# Substitutions in an antibody Fv directed at a HicA toxin

The target is a bacterial addiction module toxin of the HicA family.

Target sequence: MGRLAGFDYRTVSRRLKKFGFEFCWQAAGSHEIWFCRKSGRYTTIPNHPGDLPEGTLRAILKQAGISPDEFLKK

Starting Fv, with VH and VL each numbered sequentially: VH: QITLKESGPTLVKPTQTLTLTCTVSGFPLADYVVHWIRQPPGKALEWLGVIFSDGVLSYNAAFMSRLTITKDNSKNQVVLTMNNMDPVDTATYYCARAGPNPFTMGYWGQGTLVTVSS VL: DIQMTQSPSSLSASVGDRVTITCKASQDISDSLAWYQQKPGKAPKLLIYDASNRYTGVPDRFSGSGYGTDFTFTISSLQPEDIATYFCQQYDKNTITFGQGTKLEIK

Co-folded model of the target and the binder:
């Protein structure tokens, strides 16, 4: 079951801001580097239309140090 | 112990392709950011590009038409390929792992001098 | 493109002197600036990041300050082992640019 299905760039980036992440750097292939100064962690978010693949969102969260449960709480 | 080491040819002829390998140890390459930087003799450092932990790339616009960075996490290797070498590309080439943020270079290899001449 | 203008290009100072080196960015980079030390034949070493934070293991005689476009690097009391070339680096705006360096020598 896709607990992490149905999230687009806008929703993911908005929720990551609540965890202290901000856009930092535009990388290749419409990828964005988002960085949290408090934790020293970064993560990479693709910015293109449509929902992110569930596996992609899972990788984004793992790299950010955010559990799926924390993310889903908003 | 975190280490990075650059290896490859030290002499390249004009128009040839340079391939350098950065072999890392002491950290899992899959989780960290690696930059390539070069320094022409007696001159400033020049950033070439970066490969992020997930394989996302960013290149210096001045070099992007002839520059490719790849990695193989299982071999702990990051590879720089630069086409159409010219004598002005003579420099010491470094790989570096990011430090306290992904855009600074906290751990450097020893560097390898690449000379481009006939 | 963001240009980094570093000054002076070289300087001589005596052991115990306070040394100041500046970098000026061609546009606002907030605090996205680092300082490196490079001795002849060696790779650079990171000293300062985010304009003012000392990297791990860096002696407290090294400090940095600044925000926006004007940045200063200071050695509060010069030691013989501080002979090196010092570079600033910006990392804002999707690019990385280094200053041309300041060569520091002992009088």
């Amino acid at each position: 079951m896709g607990r992490l299905a149905g999230f687009d760039y806008r929703t993911v980036s908005r929720r990551l801001k609540k965890f202290g992440f901000e856009f930092c750097w535009q990388a290749a292939g419409s990828h964005e580097i988002w960085f949290c100064r408090k934790s020293g962690r970064y993560t990479t978010i693709p910015n293109h239309p449509g929902d992110l693949p569930e596996g992609t969102l899972r990788a984004i969260l793992k790299q950010a140090g955010i559990s799926p449960d924390e993310f889903l709480k908003k | 112990q975190i280490t990075l080491k650059e290896s490859g040819p030290t002499l390249v002829k004009p128009t040839q392709t340079l391939t350098l390998t950065c072999t890392v140890s002491g950290f899992p390459l899959a989780d960290y950011v690696v930059h390539w930087i070069r320094q022409p003799p007696g001159k400033a450092l020049e950033w070439l590009g970066v490969i992020f932990s997930d394989g996302v790339l960013s290149y210096n616009a001045a070099f992007m038409s002839r520059l490719t960075i790849t990695k193989d996490n299982s071999k702990n290797q990051v590879v720089l390929t630069m086409n159409n070498m010219d004598p002005v590309d003579t420099a010491t080439y470094y790989c570096a792992r990011a430090g306290p943020n992904p855009f600074t270079m906290g751990y450097w290899g020893q560097g390898t001098l690449v000379t481009v001449s006939s | 493109d963001i240009q980094m203008t570093q000054s002076p290009s070289s300087l001589s100072a005596s052991v115990g002197d306070r040394v100041t080196i500046t970098c000026k960015a061609s546009q606002d980079i907030s605090d996205s600036l680092a300082w490196y030390q490079q001795k002849p034949g060696k790779a650079p070493k990171l000293l300062i990041y985010d304009a003012s934070n000392r990297y791990t293991g860096v002696p407290d005689r090294f400090s940095g300050s600044g925000y926006g476009t004007d940045f200063t690097f200071t050695i509060s009391s010069l030691q013989p082992e501080d002979i090196a070339t010092y570079f600033c680096q910006q990392y804002d705006k999707n690019t990385i640019t280094f200053g041309q360096g300041t060569k520091l020598e002992i009088k």

All structures and binding outcomes here are computed predictions, not measurements.

## Round 1: Tyrosine in place of VH Phe52

The starting Fv serves as the reference until a variant outranks it. Its VH Phe52, in CDR-H2, lies against target Trp25, Ile33 and Tyr42. When tyrosine is introduced here, the predicted complex is far weaker, and the reference stands.

The variant cannot be placed reliably on the target. Tyrosine adds only a hydroxyl, so this largely nonpolar site may lack the room or a hydrogen-bonding partner for it.

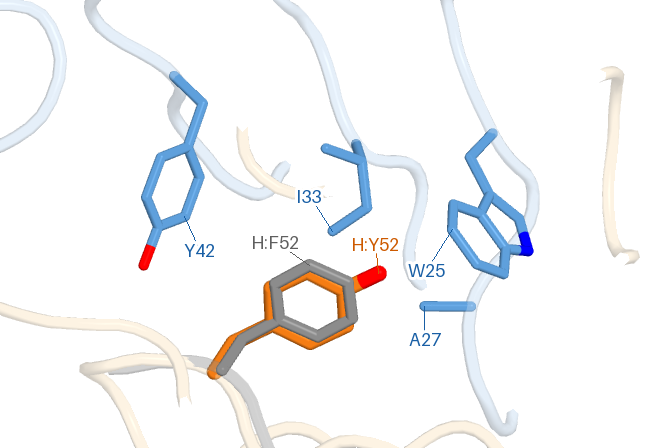
Tyrosine (orange) in place of VH Phe52 (gray), with target Trp25, Ala27, Ile33 and Tyr42 (blue). In every panel, a dashed line is a polar contact in that particular model; the discussion ignores those that don't recur across predictions.

## Round 2: Serine in place of VH Asp54, tyrosine in place of VL Ile96

VH Asp54, in CDR-H2, hydrogen-bonds to target Thr44, while VL Ile96, in CDR-L3, touches target Trp25. The thing to know about substituting serine and tyrosine, respectively, is that it weakens the predicted interaction. Neither is kept.

The new contacts are uncertain. Serine may be too short to reach Thr44, or tyrosine may crowd Trp25, but the two effects cannot be separated.

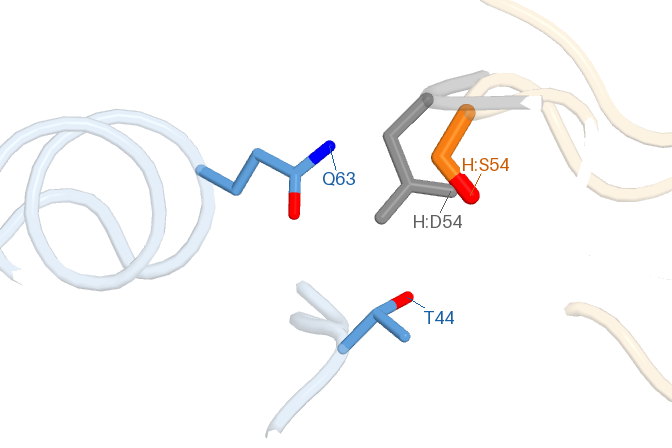
Serine in place of VH Asp54, with target Thr44 and Gln63.

## Round 3: Glycine in place of VL Asp31

VL Asp31, in CDR-L1, forms a salt bridge with target Arg37. The change to glycine seems to do little to predicted binding, so the reference is retained.

Glycine makes no lasting target contact. The bridge may be dispensable because VL Asp50 also pairs with Arg37.

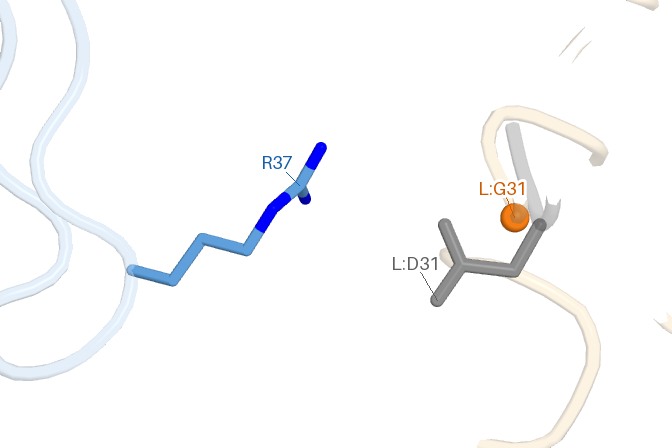
Glycine in place of VL Asp31, with target Arg37.

## Round 4: Tyrosine in place of VH Phe103

VH Phe103, in CDR-H3, rests against target Cys24, Trp25 and Ile33. When tyrosine is introduced, the modelled complex is much weaker, and the substitution is dropped.

No dependable binding geometry emerges. A plausible cause is the cost of burying a hydroxyl at the tip of a rigid ring among nonpolar neighbors.

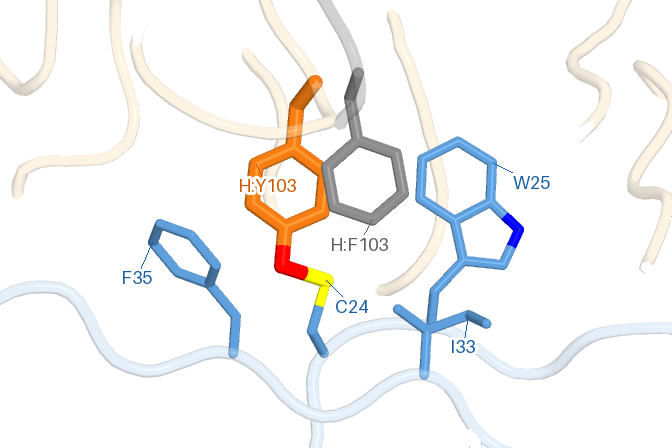
Tyrosine in place of VH Phe103, with target Cys24, Trp25, Ile33 and Phe35.

## Round 5: Arginine in place of VH Phe52, methionine in place of VH Asp54

Arginine replaces the ring that meets target Trp25, Ile33 and Tyr42, and methionine replaces the carboxylate that bonds to target Thr44. The thing to know about this pair is that it greatly weakens the computed interaction. The reference is unchanged.

The model leaves the new arrangement unresolved. Putting a charge in a nonpolar site and giving up a good hydrogen-bond acceptor could both contribute.

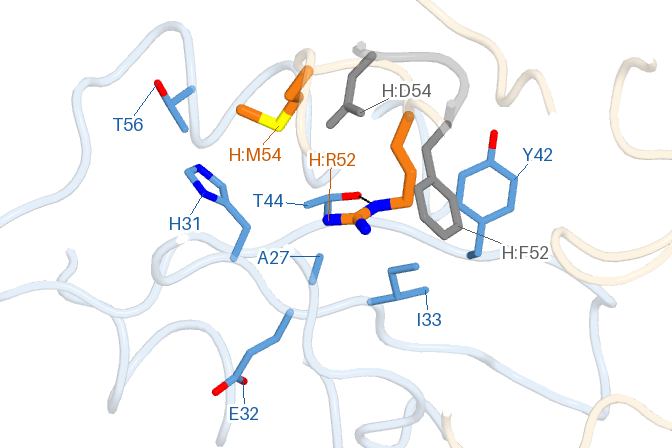
Arginine and methionine in place of VH Phe52 and Asp54, with target Ala27, His31, Glu32, Ile33, Tyr42, Thr44 and Thr56.

## Round 6: Glutamine in place of VH Ser53, valine in place of VL Asn94

VH Ser53, in CDR-H2, hydrogen-bonds to target Tyr42 and Gln63. VL Asn94, in CDR-L3, touches target Trp25 and Gln26 and bonds to the latter's backbone. The change to glutamine and valine seems to hurt predicted binding and is set aside.

Glutamine touches both of serine's partners, bonding to Gln63 and the Tyr42 backbone. Valine, whose side chain cannot hydrogen-bond, keeps only Trp25. Losing Gln26 may matter, but so may glutamine's extra bulk.

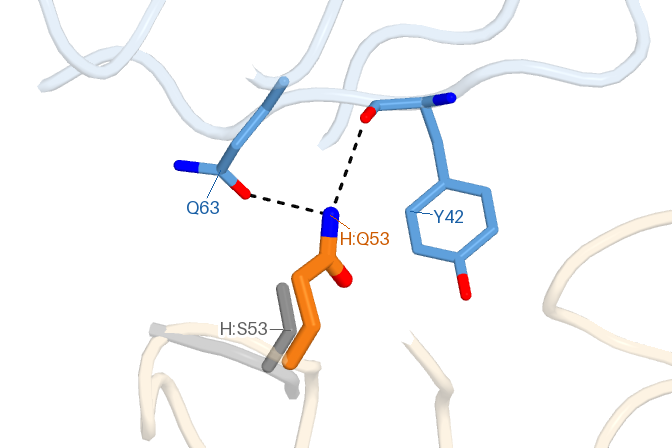
Glutamine in place of VH Ser53, with target Tyr42 and Gln63.

## Round 7: Leucine in place of VH Asn101

VH Asn101, in CDR-H3, sits against target Phe35. When leucine is introduced, the predicted complex is about as tight as before, and the reference stays.

Leucine also meets Phe35. Elsewhere, VH Ser58 gains a hydrogen bond to target Trp25, while VH Pro102 loses target Tyr42 and VL Asp31 loses its salt bridge. The gains and losses may roughly cancel.

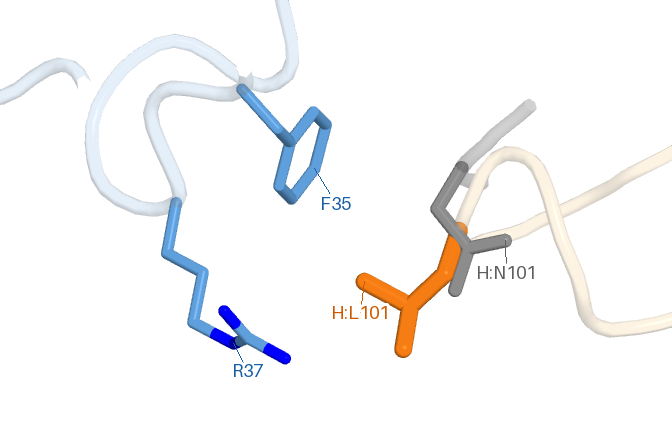
Leucine in place of VH Asn101, with target Phe35 and Arg37.

## Round 8: Threonine in place of VH Phe52

A small, branched side chain replaces the ring beside target Trp25, Ile33 and Tyr42. The thing to know about threonine here is that it weakens the predicted interaction, so phenylalanine remains.

Its contacts cannot be assigned with confidence. Threonine probably leaves part of the site unfilled, which appears less costly than accommodating tyrosine.

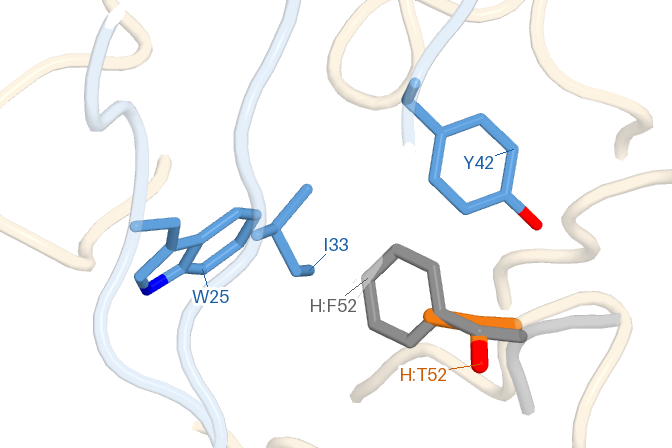
Threonine in place of VH Phe52, with target Trp25, Ile33 and Tyr42.

## Round 9: Arginine in place of VH Asn101

A long, positively charged side chain replaces the amide touching target Phe35. The change seems to help predicted binding, and this variant becomes the reference.

Arginine lies against Phe35 despite the like charge of target Arg37 nearby. VH Ser58 again bonds to target Trp25, but that bond accompanies leucine without a net benefit. Arginine's advantage may instead be a cation–π attraction to the aromatic ring.

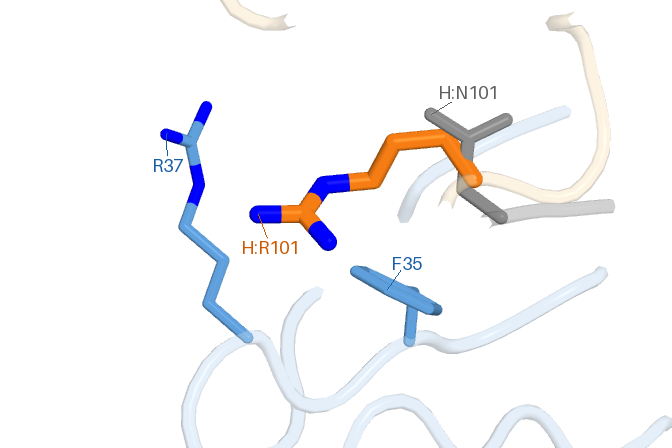
Arginine in place of VH Asn101, with target Phe35 and Arg37.

## Round 10: Serine in place of VH Leu57

VH Leu57, in CDR-H2, shares a backbone-to-backbone hydrogen bond with target Ala28. When serine is introduced, the computed complex is weaker, so leucine is kept.

Serine only grazes target Ala27 and Ala28. VH Phe52 trades target Tyr42 for Trp25 and Ala27, and VH Asp54 settles against target Thr44. Leucine may help shape the loop, since even a backbone bond can depend on a side chain.

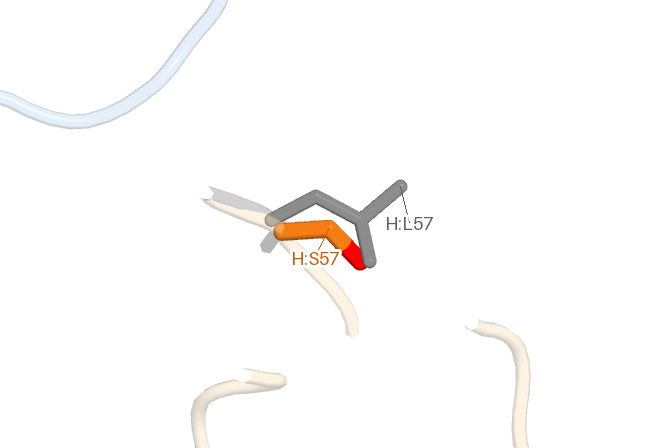
Serine in place of VH Leu57, with no target residue near enough to be drawn.

## Round 11: Tryptophan in place of VH Phe52

In the current reference, VH Phe52 contacts target Ile33 and Tyr42. The thing to know about tryptophan here is that it sharply weakens the modelled interaction. It is not carried forward.

Tryptophan reaches the same partners, but the Fv shifts. VH Ser53 loses its hydrogen bonds to Tyr42, and VH Ser58 its bond to target Trp25. The larger ring apparently fits only at its neighbors' expense.

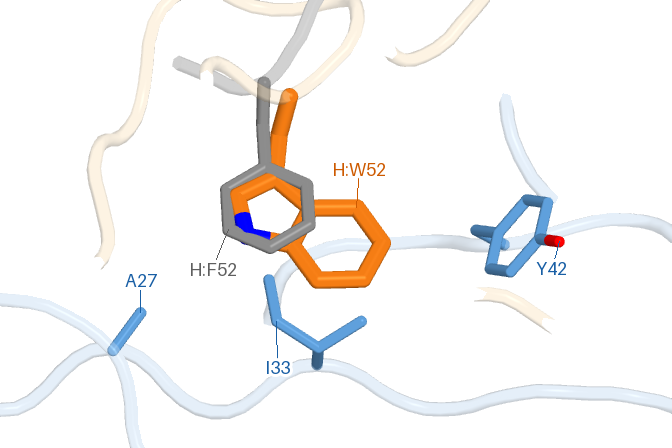
Tryptophan in place of VH Phe52, with target Ala27, Ile33 and Tyr42.

## Round 12: Tyrosine in place of VH Ser58

VH Ser58, in CDR-H2, both touches and hydrogen-bonds to target Trp25. The change to tyrosine seems to hurt predicted binding badly, and serine stays.

Tyrosine contacts target Trp25 and Ala27 but lacks the hydrogen bond. Its hydroxyl sits much farther from the backbone and probably cannot stand in for serine's.

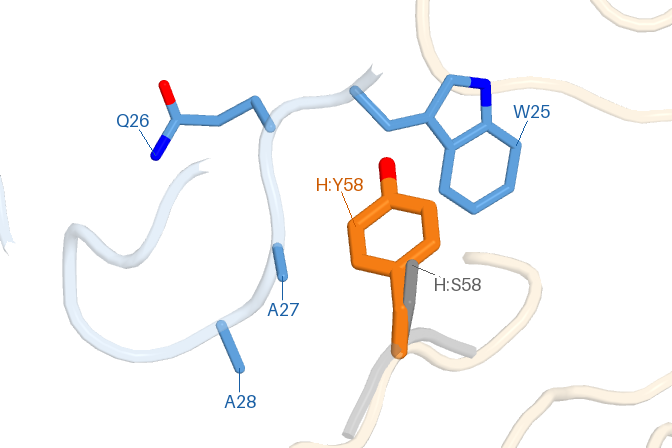
Tyrosine in place of VH Ser58, with target Trp25, Gln26, Ala27 and Ala28.

## Round 13: Methionine in place of VH Phe103

VH Phe103 now touches target Cys24 and Trp25. When methionine is introduced, the predicted complex is far tighter. This variant, which retains VH Arg101, becomes the reference.

Methionine itself contacts only Trp25, and VH Phe52 regains that residue. VL Lys93 forms a backbone-to-backbone hydrogen bond with target Gln26, while VL Asn94 releases Trp25 and Gln26. A flexible nonpolar chain may let the surrounding loops settle in a way that neither phenylalanine nor tyrosine allows.

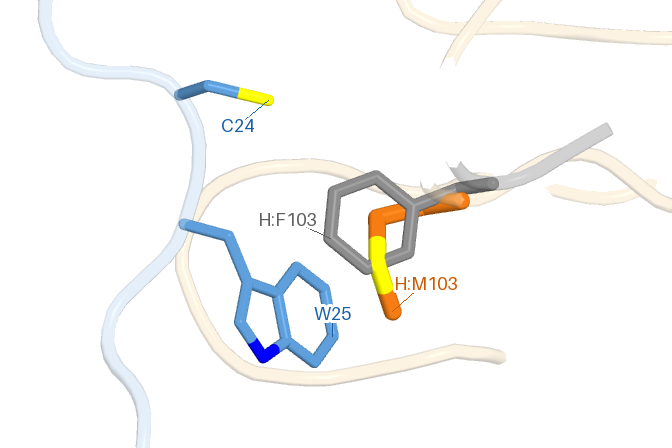
Methionine in place of VH Phe103, with target Cys24 and Trp25.

## Round 14: Phenylalanine in place of VL Asp31, glycine in place of VL Asp50

These aspartates, in CDR-L1 and CDR-L2, both form salt bridges with target Arg37. The thing to know about replacing them together is that it greatly weakens the predicted interaction. Both aspartates are retained.

Neither new residue holds a target contact. Given round 3, losing Asp50 or losing both charges is a likely cause, especially with VH Arg101 now near Arg37. Harm from the phenylalanine cannot be excluded.

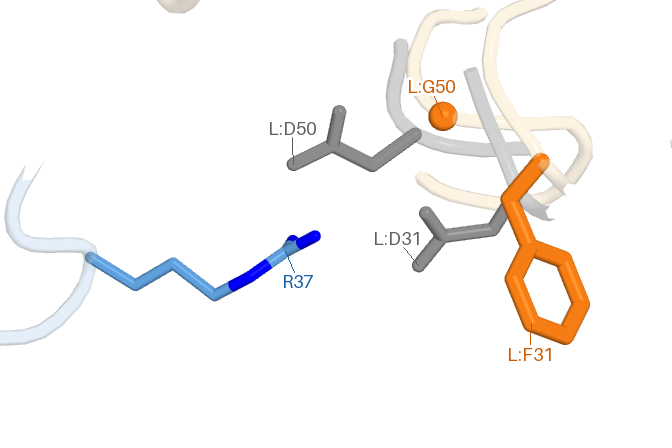
Phenylalanine and glycine in place of VL Asp31 and Asp50, with target Arg37.

## Round 15: Asparagine in place of VL Tyr91, glutamate in place of VL Asp92

VL Tyr91 and Asp92, in CDR-L3, only brush target Trp25. The change to asparagine and glutamate seems to leave predicted binding about the same, and the reference stands.

Asparagine still skims Trp25, while glutamate has no persistent contact. VL Asn94 recovers its contacts with target Trp25 and Gln26 as VL Lys93 loses its backbone bond. The loop may have comparable ways of holding Gln26.

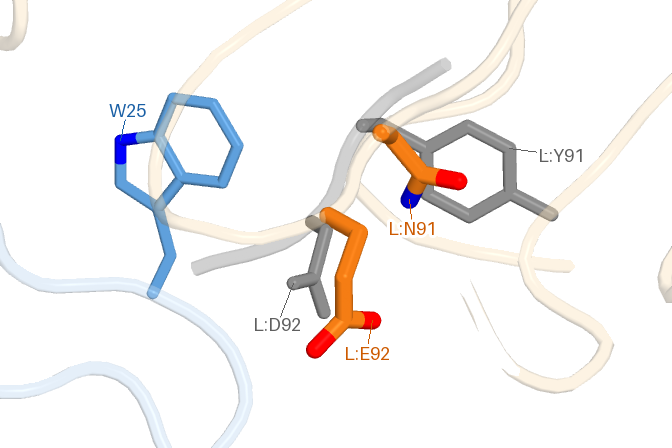
Asparagine and glutamate in place of VL Tyr91 and Asp92, with target Trp25.

## Round 16: Isoleucine in place of VH Val33, valine in place of VL Ser32

VH Val33, in CDR-H1, leans on target Tyr42, whereas VL Ser32, in CDR-L1, has no consistent target contact. When isoleucine and valine are introduced, the modelled complex is tighter, and both are carried forward.

Isoleucine still meets Tyr42, and valine finds no regular partner on the target, so the contacts do not explain the gain. Isoleucine's extra carbon may fill space beside the ring, but neither substitution is tested alone.

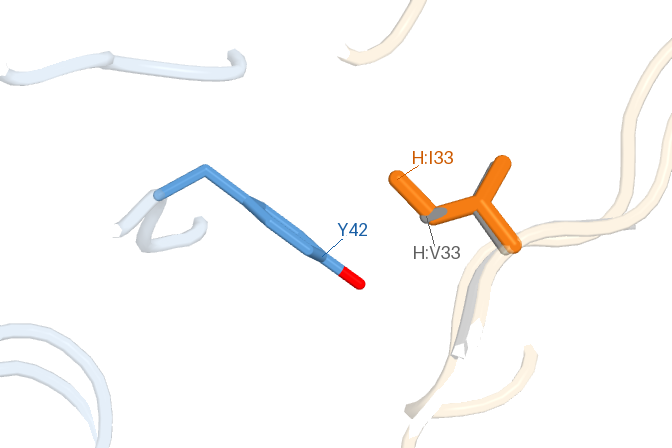
Isoleucine in place of VH Val33, with target Tyr42.

## The resulting design and what the target favors

The highest-ranked design carries VH Ile33, Arg101 and Met103 with VL Val32. It is predicted to bind far better than the start, through a confidently modelled interface.

Final sequence: VH: QITLKESGPTLVKPTQTLTLTCTVSGFPLADYIVHWIRQPPGKALEWLGVIFSDGVLSYNAAFMSRLTITKDNSKNQVVLTMNNMDPVDTATYYCARAGPRPMTMGYWGQGTLVTVSS VL: DIQMTQSPSSLSASVGDRVTITCKASQDISDVLAWYQQKPGKAPKLLIYDASNRYTGVPDRFSGSGYGTDFTFTISSLQPEDIATYFCQQYDKNTITFGQGTKLEIK

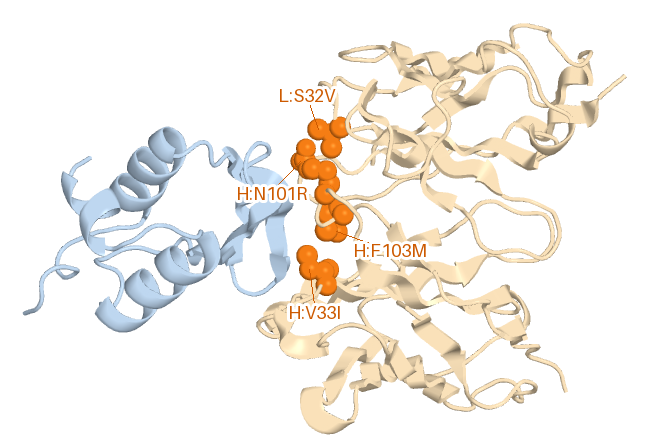
The final complex, with the target pale blue, the Fv pale orange and the side chains that differ from the start as orange spheres.

The predictions favor closely fitted, mostly nonpolar cover for the target's aromatic residues. Target Trp25 is surrounded by VH Trp47, Phe52 and Met103 and VL Ile96, and target Tyr42 by VH Ile33, Phe52 and Pro102. Among the residues tried, phenylalanine fares best at VH 52, flexible methionine at VH 103, and arginine at VH 101, against target Phe35.

Polar contacts border this core. The favored design keeps short hydrogen-bonding side chains at VH 53, 54 and 58, backbone bonds from VH Leu57 to target Ala28 and from VL Lys93 to target Gln26, and negative charge facing target Arg37.

The predictions argue against tyrosine at VH 52, 58 or 103, a larger or much smaller residue at VH 52, serine at VH 57, and replacing VL Asp31 and Asp50 together.